# Fitting a minibinder to citrate lyase ACP

The starting design is a helical minibinder of 75 residues, set against the acyl carrier protein (ACP) of citrate lyase from Bacillota.

Target sequence: MIGTAGKENKQDCLVRVEIKKEGGIEVSLKSSVGKLFGNQMKRAAAEAADELEVMHAYIEIIDDGSFDYAIKARTKTAIKRAGRGQN

Starting design: MKELTLEEAEARQLKQAKIIYKAYKKAKKLGKWTAEQLRSLKPDPESKKEAAEFIDALLSSEEMKELFAKVEAQQ

Predicted complex (target, then binder):
């Protein structure tokens, strides 16, 4: 169960989500601003999963300066594409 | 991946935040987000469904609240 959203463009991100049965939420981030804002970007991705009630996923993000709201929205789209959101 | 300095990152954020703020205020005045305002939400949403997610995330973002405050202070 894998979904993707977004692109590797300036001020955008490419998000890949793999829904898992266990292991909690794991976020892998590569970003041009990762040293400056990486923690808040990972938090935005984790918030996306939490709001969709997804308990276990691997979230991979390649980012070039996105706002945290874009990270969150793209992650939700990727989650929905990987499944129908967790029931 | 080429890393940005803090100055480069903040300048890019503020420039884009000014555009988003203008769209946000107009959408708030109109009571809806038109296609024109949605095009200001960089990056571009891939669907109407994702546009709704972008709006929800934008309105709840502490980062964007701080940036909007900076934009207002410069006006």
């Amino acid at each position: 169960m894998i979904g993707t959203a977004g692109k590797e463009n300036k001020q955008d991100c490419l998000v890949r989500v793999e829904i898992k049965k266990e292991g909690g939420i794991e976020v892998s981030l590569k970003s041009s601003v990762g040293k400056l804002f990486g923690n808040q970007m990972k938090r935005a991705a984790a918030e996306a999963a939490d709001e969709l009630e997804v308990m276990h996923a691997y979230i991979e993000i390649i980012d070039d300066g996105s706002f945290d709201y874009a990270i969150k929205a793209r992650t939700k789209t990727a989650i929905k594409r990987a499944g129908r959101g967790q029931n | 991946m080429k890393e940005l300095t803090l100055e480069e990152a903040e300048a890019r954020q503020l420039k884009q935040a000014k555009i988003i703020y203008k769209a946000y205020k107009k959408a708030k005045k109109l009571g809806k987000w038109t296609a024109e305002q949605l095009r200001s939400l960089k990056p571009d949403p891939e669907s109407k469904k994702e546009a709704a997610e972008f709006i929800d995330a934008l309105l709840s973002s502490e980062e964007m609240k701080e940036l909007f405050a900076k934009v207002e202070a410069q006006q």

The binder's N-terminus lies along target residues Lys30 to Lys35, and its helices 1 and 4 flank target Phe67. Helix 3 and the preceding loop bring glutamates to the target's Arg74, Lys76, Lys80 and Arg81. All structures and binding effects described here are computed, not measured. Each trial makes substitutions in the binder and is compared with the baseline, the best design so far.

## Around the target's Phe67 and Tyr69

What does I20L/K49E/E63Q do to the starting design? The variant outperforms it in silico and becomes the baseline. On helix 4, Gln63 keeps the hydrogen bond to the backbone of target Asp68 without bringing a like charge close, though it loses the bond to target Gln40. Glu49 on helix 3 gains a salt bridge with target Lys80, while Leu20 on helix 1 keeps target Tyr69 but leaves Phe67. Either charge change could help; this trial cannot separate them.

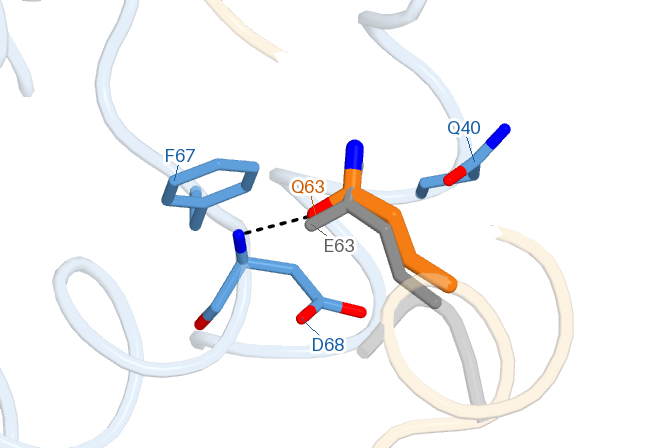
E63Q beside target Gln40, Phe67 and Asp68, with the old side chain gray, the new one orange and target residues blue. Each close-up shows one of several predicted models, with close polar atoms joined by dashes; the text follows the consensus of the predictions, so the two can differ.

How does Q13I/E46D/F54V compare? It matches the baseline in silico and is not kept. Ile13 on helix 1 extends its packing to target Val33 and Leu36. The shorter Asp46 keeps its salt bridges but misses the backbone of target Gly6, and Val54 no longer reaches target Ala70 or Arg74. Gains and losses may cancel.

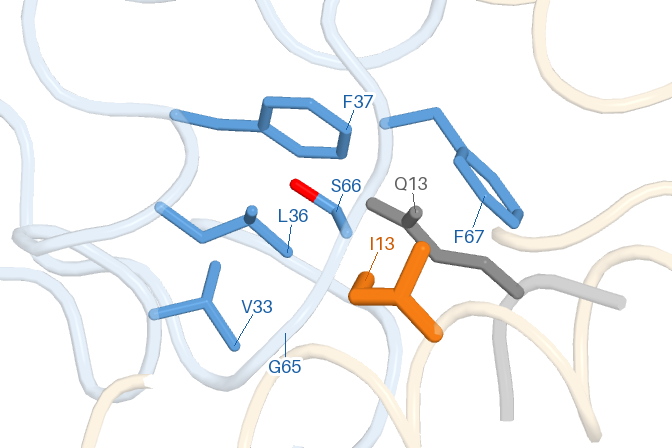
Q13I among target Val33, Leu36, Phe37 and Phe67.

What follows from K42P, in the loop before helix 3? This substitution outperforms the baseline in silico and is carried forward. Pro42 preserves the backbone hydrogen bond to target Tyr69 and adds packing against target Gln11. Its ring restricts the backbone, so it may also hold the loop in a shape suited to binding.

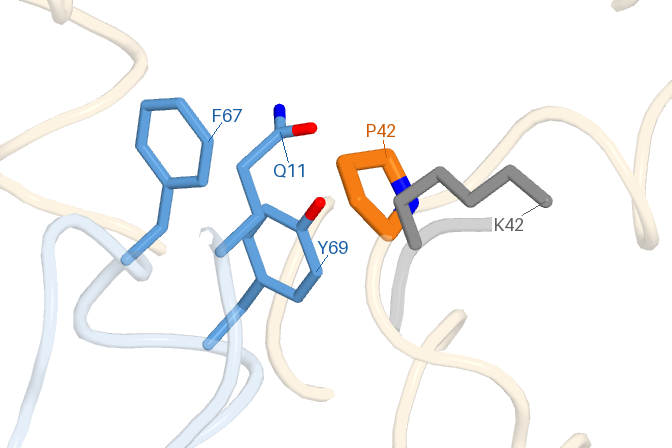
K42P with target Gln11, Phe67 and Tyr69.

## Helices 1 and 4

What about L14K, on helix 1? It underperforms in silico. Neither leucine nor lysine makes steady contact with the target, so direct contacts do not explain the result. Leucine may support the binder's own fold.

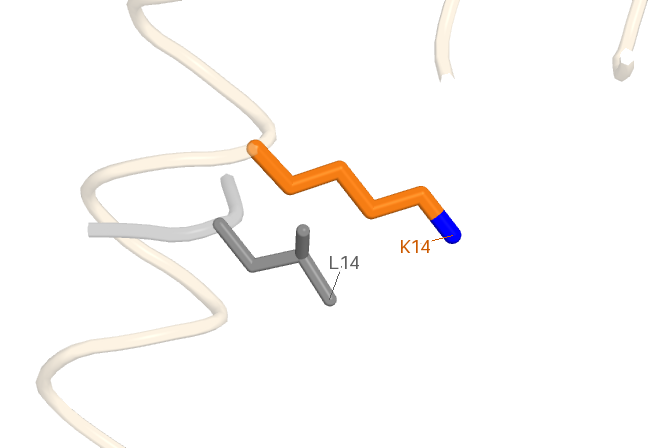
L14K, with no target residue near enough to draw.

How does R12K/L67Y fare? The pair underperforms the baseline in silico. Arg12 packs against target Asp64, forms a salt bridge with it and hydrogen-bonds to its backbone. Of these, Lys12 keeps only the salt bridge, and it leans on target Gln11. Binder Tyr67 meets target Phe37 and Phe67 just as leucine does. Losing arginine's branched bonding group is a plausible cost, but tyrosine's bulk could also contribute.

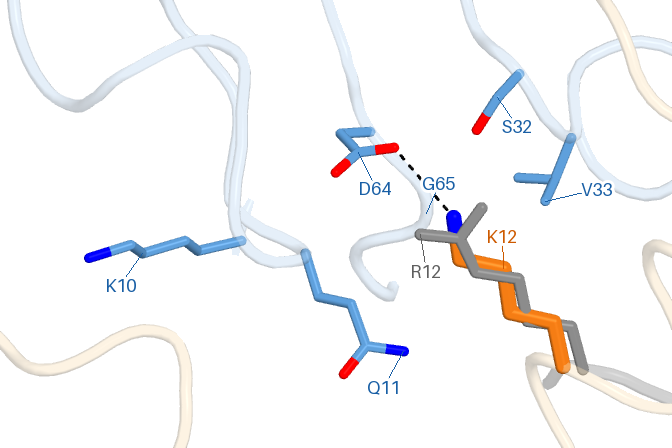
R12K near target Gln11, Ser32 and Asp64.

What happens with M1N/A9W/Q13I? In silico, it underperforms. Asn1 gives up methionine's packing along target Lys30 to Ser32, and Trp9 trades target Leu36 for Gly65. In this baseline, Gln13 hydrogen-bonds to the backbone of target Gly65 and Ser66, which isoleucine's side chain cannot do; Ile13 touches only target Phe67. Any of these losses could matter.

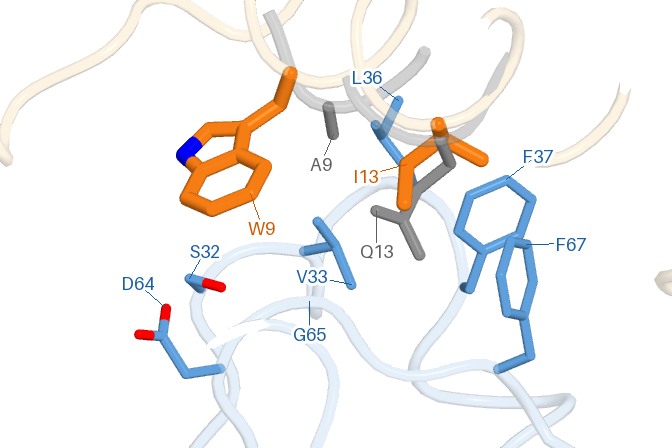
Q13I and A9W near target Val33, Leu36, Gly65 and Phe67.

Where does A9V/Q63R land? It underperforms in silico by a wide margin. Val9 adds target Phe37 to alanine's contacts. Arg63 retains Phe37 but loses glutamine's packing on target Phe67 and Asp68, along with the hydrogen bonds to Asp68. Position 63 is the likelier culprit, suggesting that an opposite charge cannot replace a good fit.

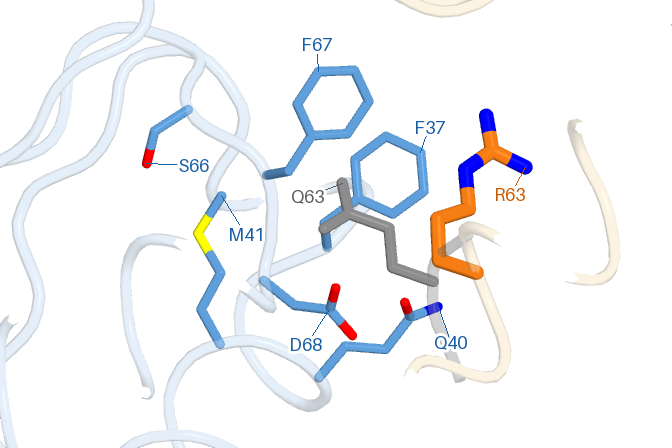
Q63R beside target Phe37, Phe67 and Asp68.

## The loops and adjoining helices

What is the effect of P45Q, in the loop before helix 3? The variant strongly underperforms in silico. Pro45 only grazes target Arg74, and Gln45 has no steady partner. So small a contact change hardly explains the drop; proline may instead shape the loop that positions binder Asp44 and Glu46.

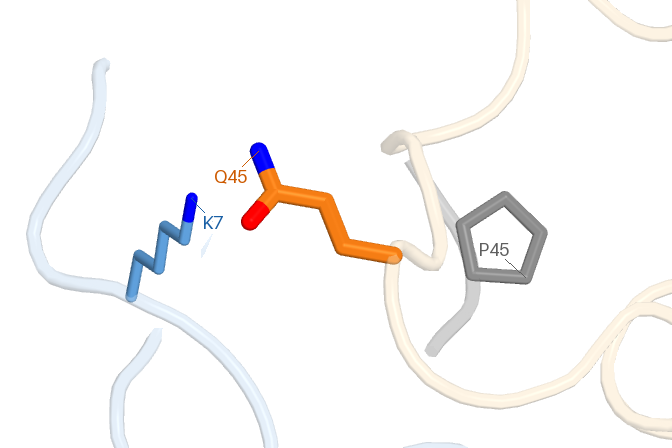
P45Q near target Lys7, with the old binder laid onto the new pose.

What does E3W/S61R bring? It greatly underperforms the baseline in silico. Near the N-terminus, Trp3 keeps target Lys35 and adds Ser32. In the loop after helix 3, Arg61 replaces serine's hydrogen bond to target Asp68 with salt bridges to Asp68 and Glu47, but approaches positively charged target Lys72. That repulsion or the added bulk may outweigh the new contacts.

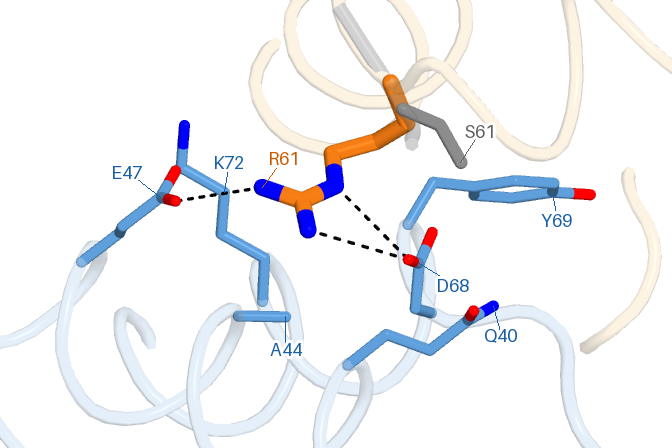
S61R among target Glu47, Asp68, Tyr69 and Lys72.

How does helix 1 respond to E10Q/R12K? This variant heavily underperforms in silico. Gln10 loses glutamate's packing against target Leu36, and Lys12 now has no steady contact, leaving target Asp64 without its salt bridge to this position. Both substitutions look conservative, yet together they appear to loosen the helix's hold.

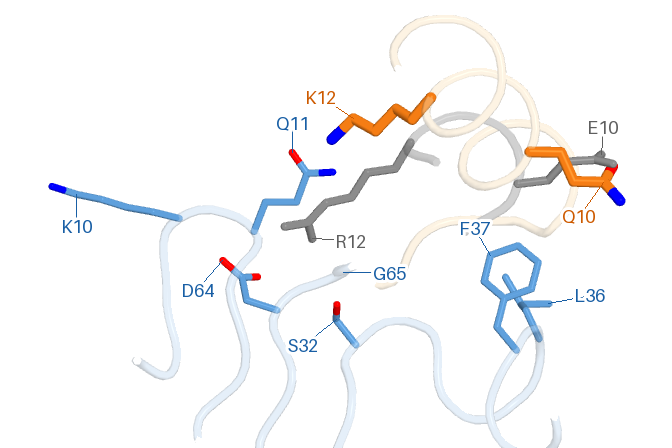
R12K and E10Q near target Ser32, Leu36 and Asp64.

What comes of L6F/F54W/S61K? In silico, the combination underperforms by far. Phe6 on helix 1 keeps target Leu36 but loses Lys35, and Trp54 keeps target Ala73 but loses Ala70. Lys61 merely brushes target Asp68, where serine makes a hydrogen bond. Each larger side chain engages less, suggesting a poorer fit, though the blame cannot be divided.

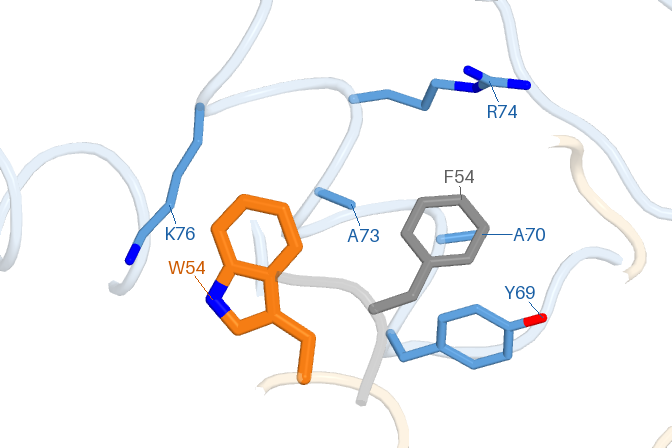
F54W against target Tyr69, Ala70 and Ala73.

And A57V/S61P, around the end of helix 3? The pair also underperforms severely in silico. Val57 adds target Ala73 to its packing on Tyr69 and Lys72, while Pro61 loses the bond to target Asp68. Every variant replacing Ser61 gives up that serine bond, which hints at its value, although none changes Ser61 alone. Valine is also less comfortable in a helix than alanine.

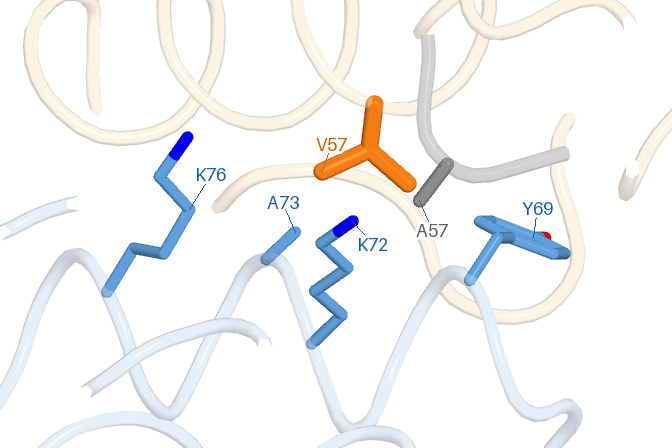
A57V beside target Tyr69, Lys72 and Ala73.

How does P45E behave? It sharply underperforms in silico. Although the nearby target surface is positively charged, Glu45 finds no steady partner. With glutamine and glutamate both faring poorly here, the shared loss of proline's backbone constraint is a reasonable explanation.

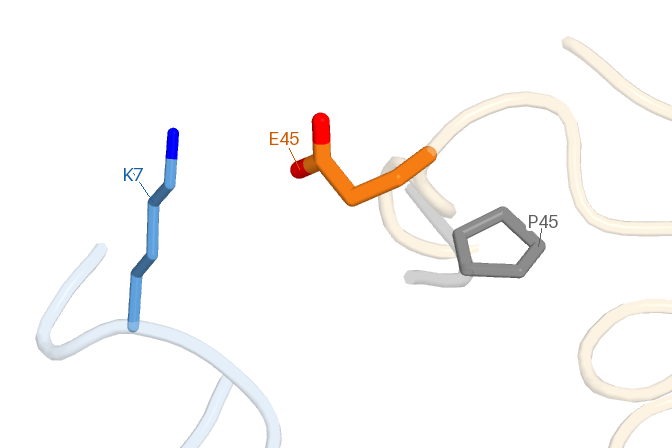
P45E near target Lys7, with the old binder laid onto the new pose.

## The start of helix 4 and the central loop

What does Q63E do by itself? The reversion underperforms in silico by a large margin. Glu63 still bonds to the backbone of target Asp68, but sets a negative charge beside it and loses packing on target Phe37 and Phe67. This isolates the preference for glutamine, probably because a neutral amide can sit close without repulsion.

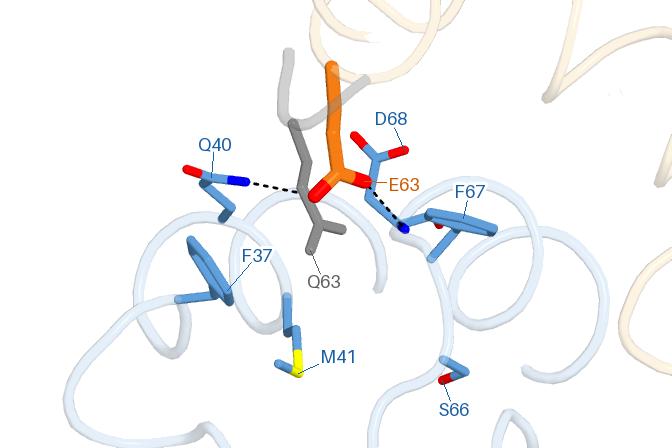
Q63E with target Phe37, Phe67 and Asp68.

What about P42K/Q63E together? The pair underperforms in silico, though less severely than Q63E alone. Lys42 keeps the backbone bond to target Tyr69 but loses Gln11. Glu63 remains near target Asp68, now packing on Gln40 and forming a salt bridge with Arg43. That bridge may soften the penalty, a reminder that effects need not add up.

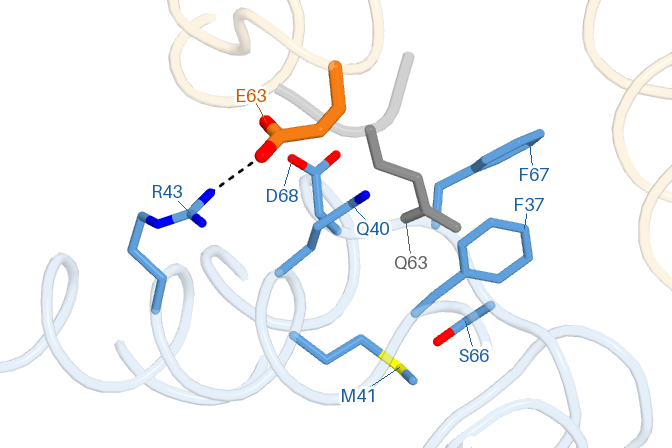
Q63E near target Gln40, Arg43 and Asp68.

How does E46Q/M64K turn out? It underperforms drastically in silico, and its position on the target is too uncertain to read contacts from. In the baseline, Glu46 forms salt bridges with target Arg74 and Arg81, while Met64 packs on target Phe67 and Tyr69. Removing the first residue's charge or placing a charge at the second could each be disruptive.

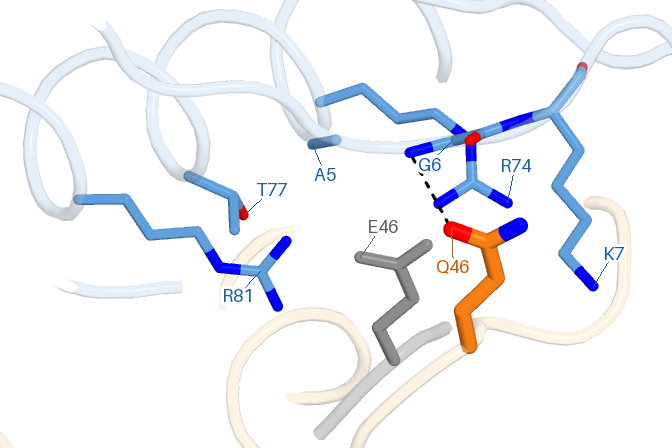
E46Q with target Gly6, Arg74 and Arg81.

## Packing along helices 1 and 3

What changes with A9F/F54M? The variant performs about level with the baseline in silico and is set aside. Phe9 keeps target Val33 and trades Leu36 for Phe37 and Gly65. Met54 keeps target Ala73 and trades Ala70 for Tyr69. The packing seems rearranged with no net benefit.

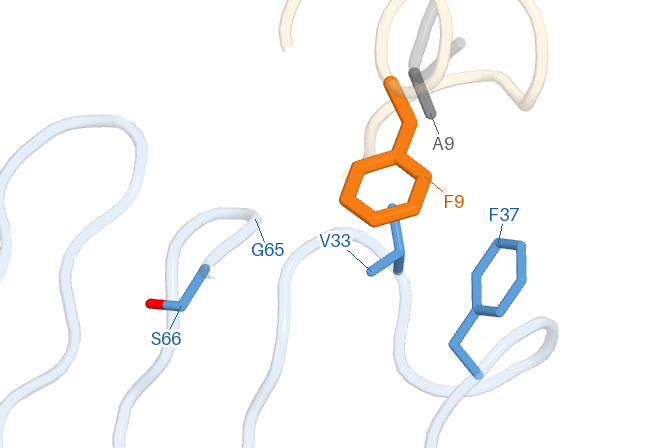
A9F near target Val33, Phe37 and Gly65, with the old binder laid onto the new pose.

What results from M1L/Q13D? In silico, it substantially underperforms the baseline. Leu1 keeps target Lys30 and Ser31 but no longer reaches Ser32 or Asp64. Asp13 touches only target Phe67, losing the bonds to the Gly65 and Ser66 backbone. Short, charged aspartate seems ill suited to this largely nonpolar patch, although Leu1 may share the cost.

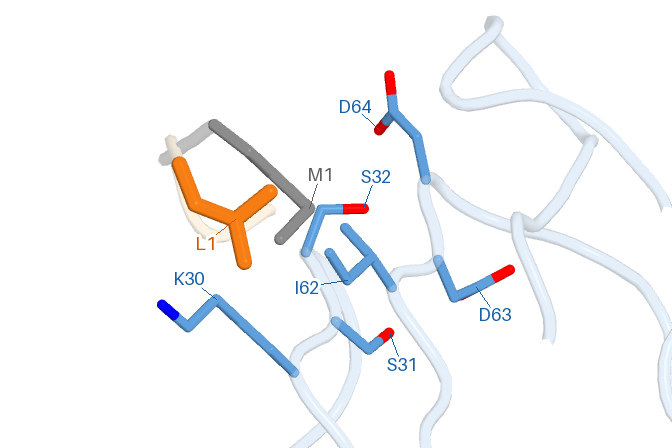
M1L beside target Lys30, Ser31, Ser32 and Asp64.

How does L20I/F54M measure up? It outperforms the baseline in silico and is kept. Ile20 restores the starting residue and, like leucine in this baseline, packs on target Phe67 and Tyr69. Met54 rests on target Ala73 and loses Ala70. The contacts do not explain the gain. A subtler fit of branched isoleucine or flexible methionine is possible, but neither is tested alone.

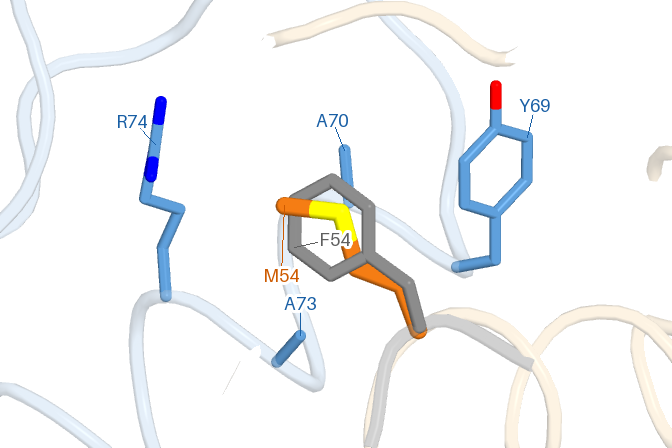
F54M among target Tyr69, Ala70, Ala73 and Arg74.

## The whole interface

This variant is the best overall. It carries K42P/K49E/F54M/E63Q relative to the starting design, far outperforms it in silico and has a confidently predicted interface.

Final design: MKELTLEEAEARQLKQAKIIYKAYKKAKKLGKWTAEQLRSLPPDPESKEEAAEMIDALLSSEQMKELFAKVEAQQ

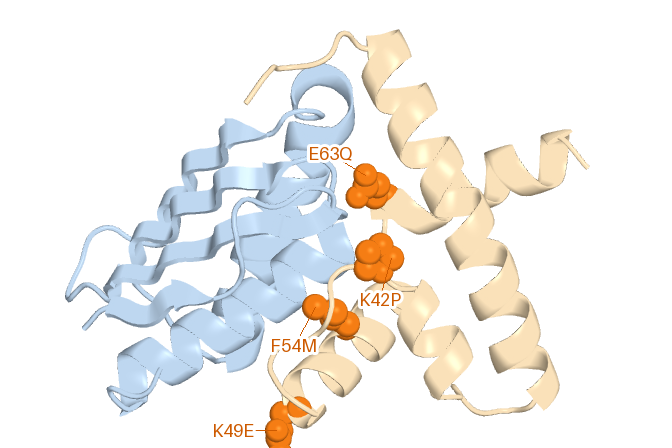
The final complex, with the target pale blue, the binder pale orange and side chains that differ from the start as orange spheres.

The predictions favor nonpolar cover for target Phe37, Phe67 and Tyr69, supplied by binder Ile20, Leu58, Met64 and Leu67, with Met54 against target Ala73. Around this patch they favor well-placed hydrogen bonding: binder Gln13 to the target's Gly65 and Ser66 backbone, and small Ser61 and neutral Gln63 to target Asp68. Of these, only Gln63 is supported by a single substitution.

The best model meets the target's Arg74, Lys76, Lys80 and Arg81 with binder glutamates at 46, 50 and 53; Glu49's early salt bridge does not persist. At the other end, binder Arg12 pairs with target Asp64, and Met1 lies along target Lys30 to Ser32.

The predictions also favor proline at binder positions 42 and 45 and leucine over lysine at 14, probably for the shape they support. They argue against a negative charge at 63 and, less directly, against arginine there, aspartate at 13, lysine at 12 and long basic side chains at 61. Extra bulk or extra contacts alone do not reliably improve predicted binding.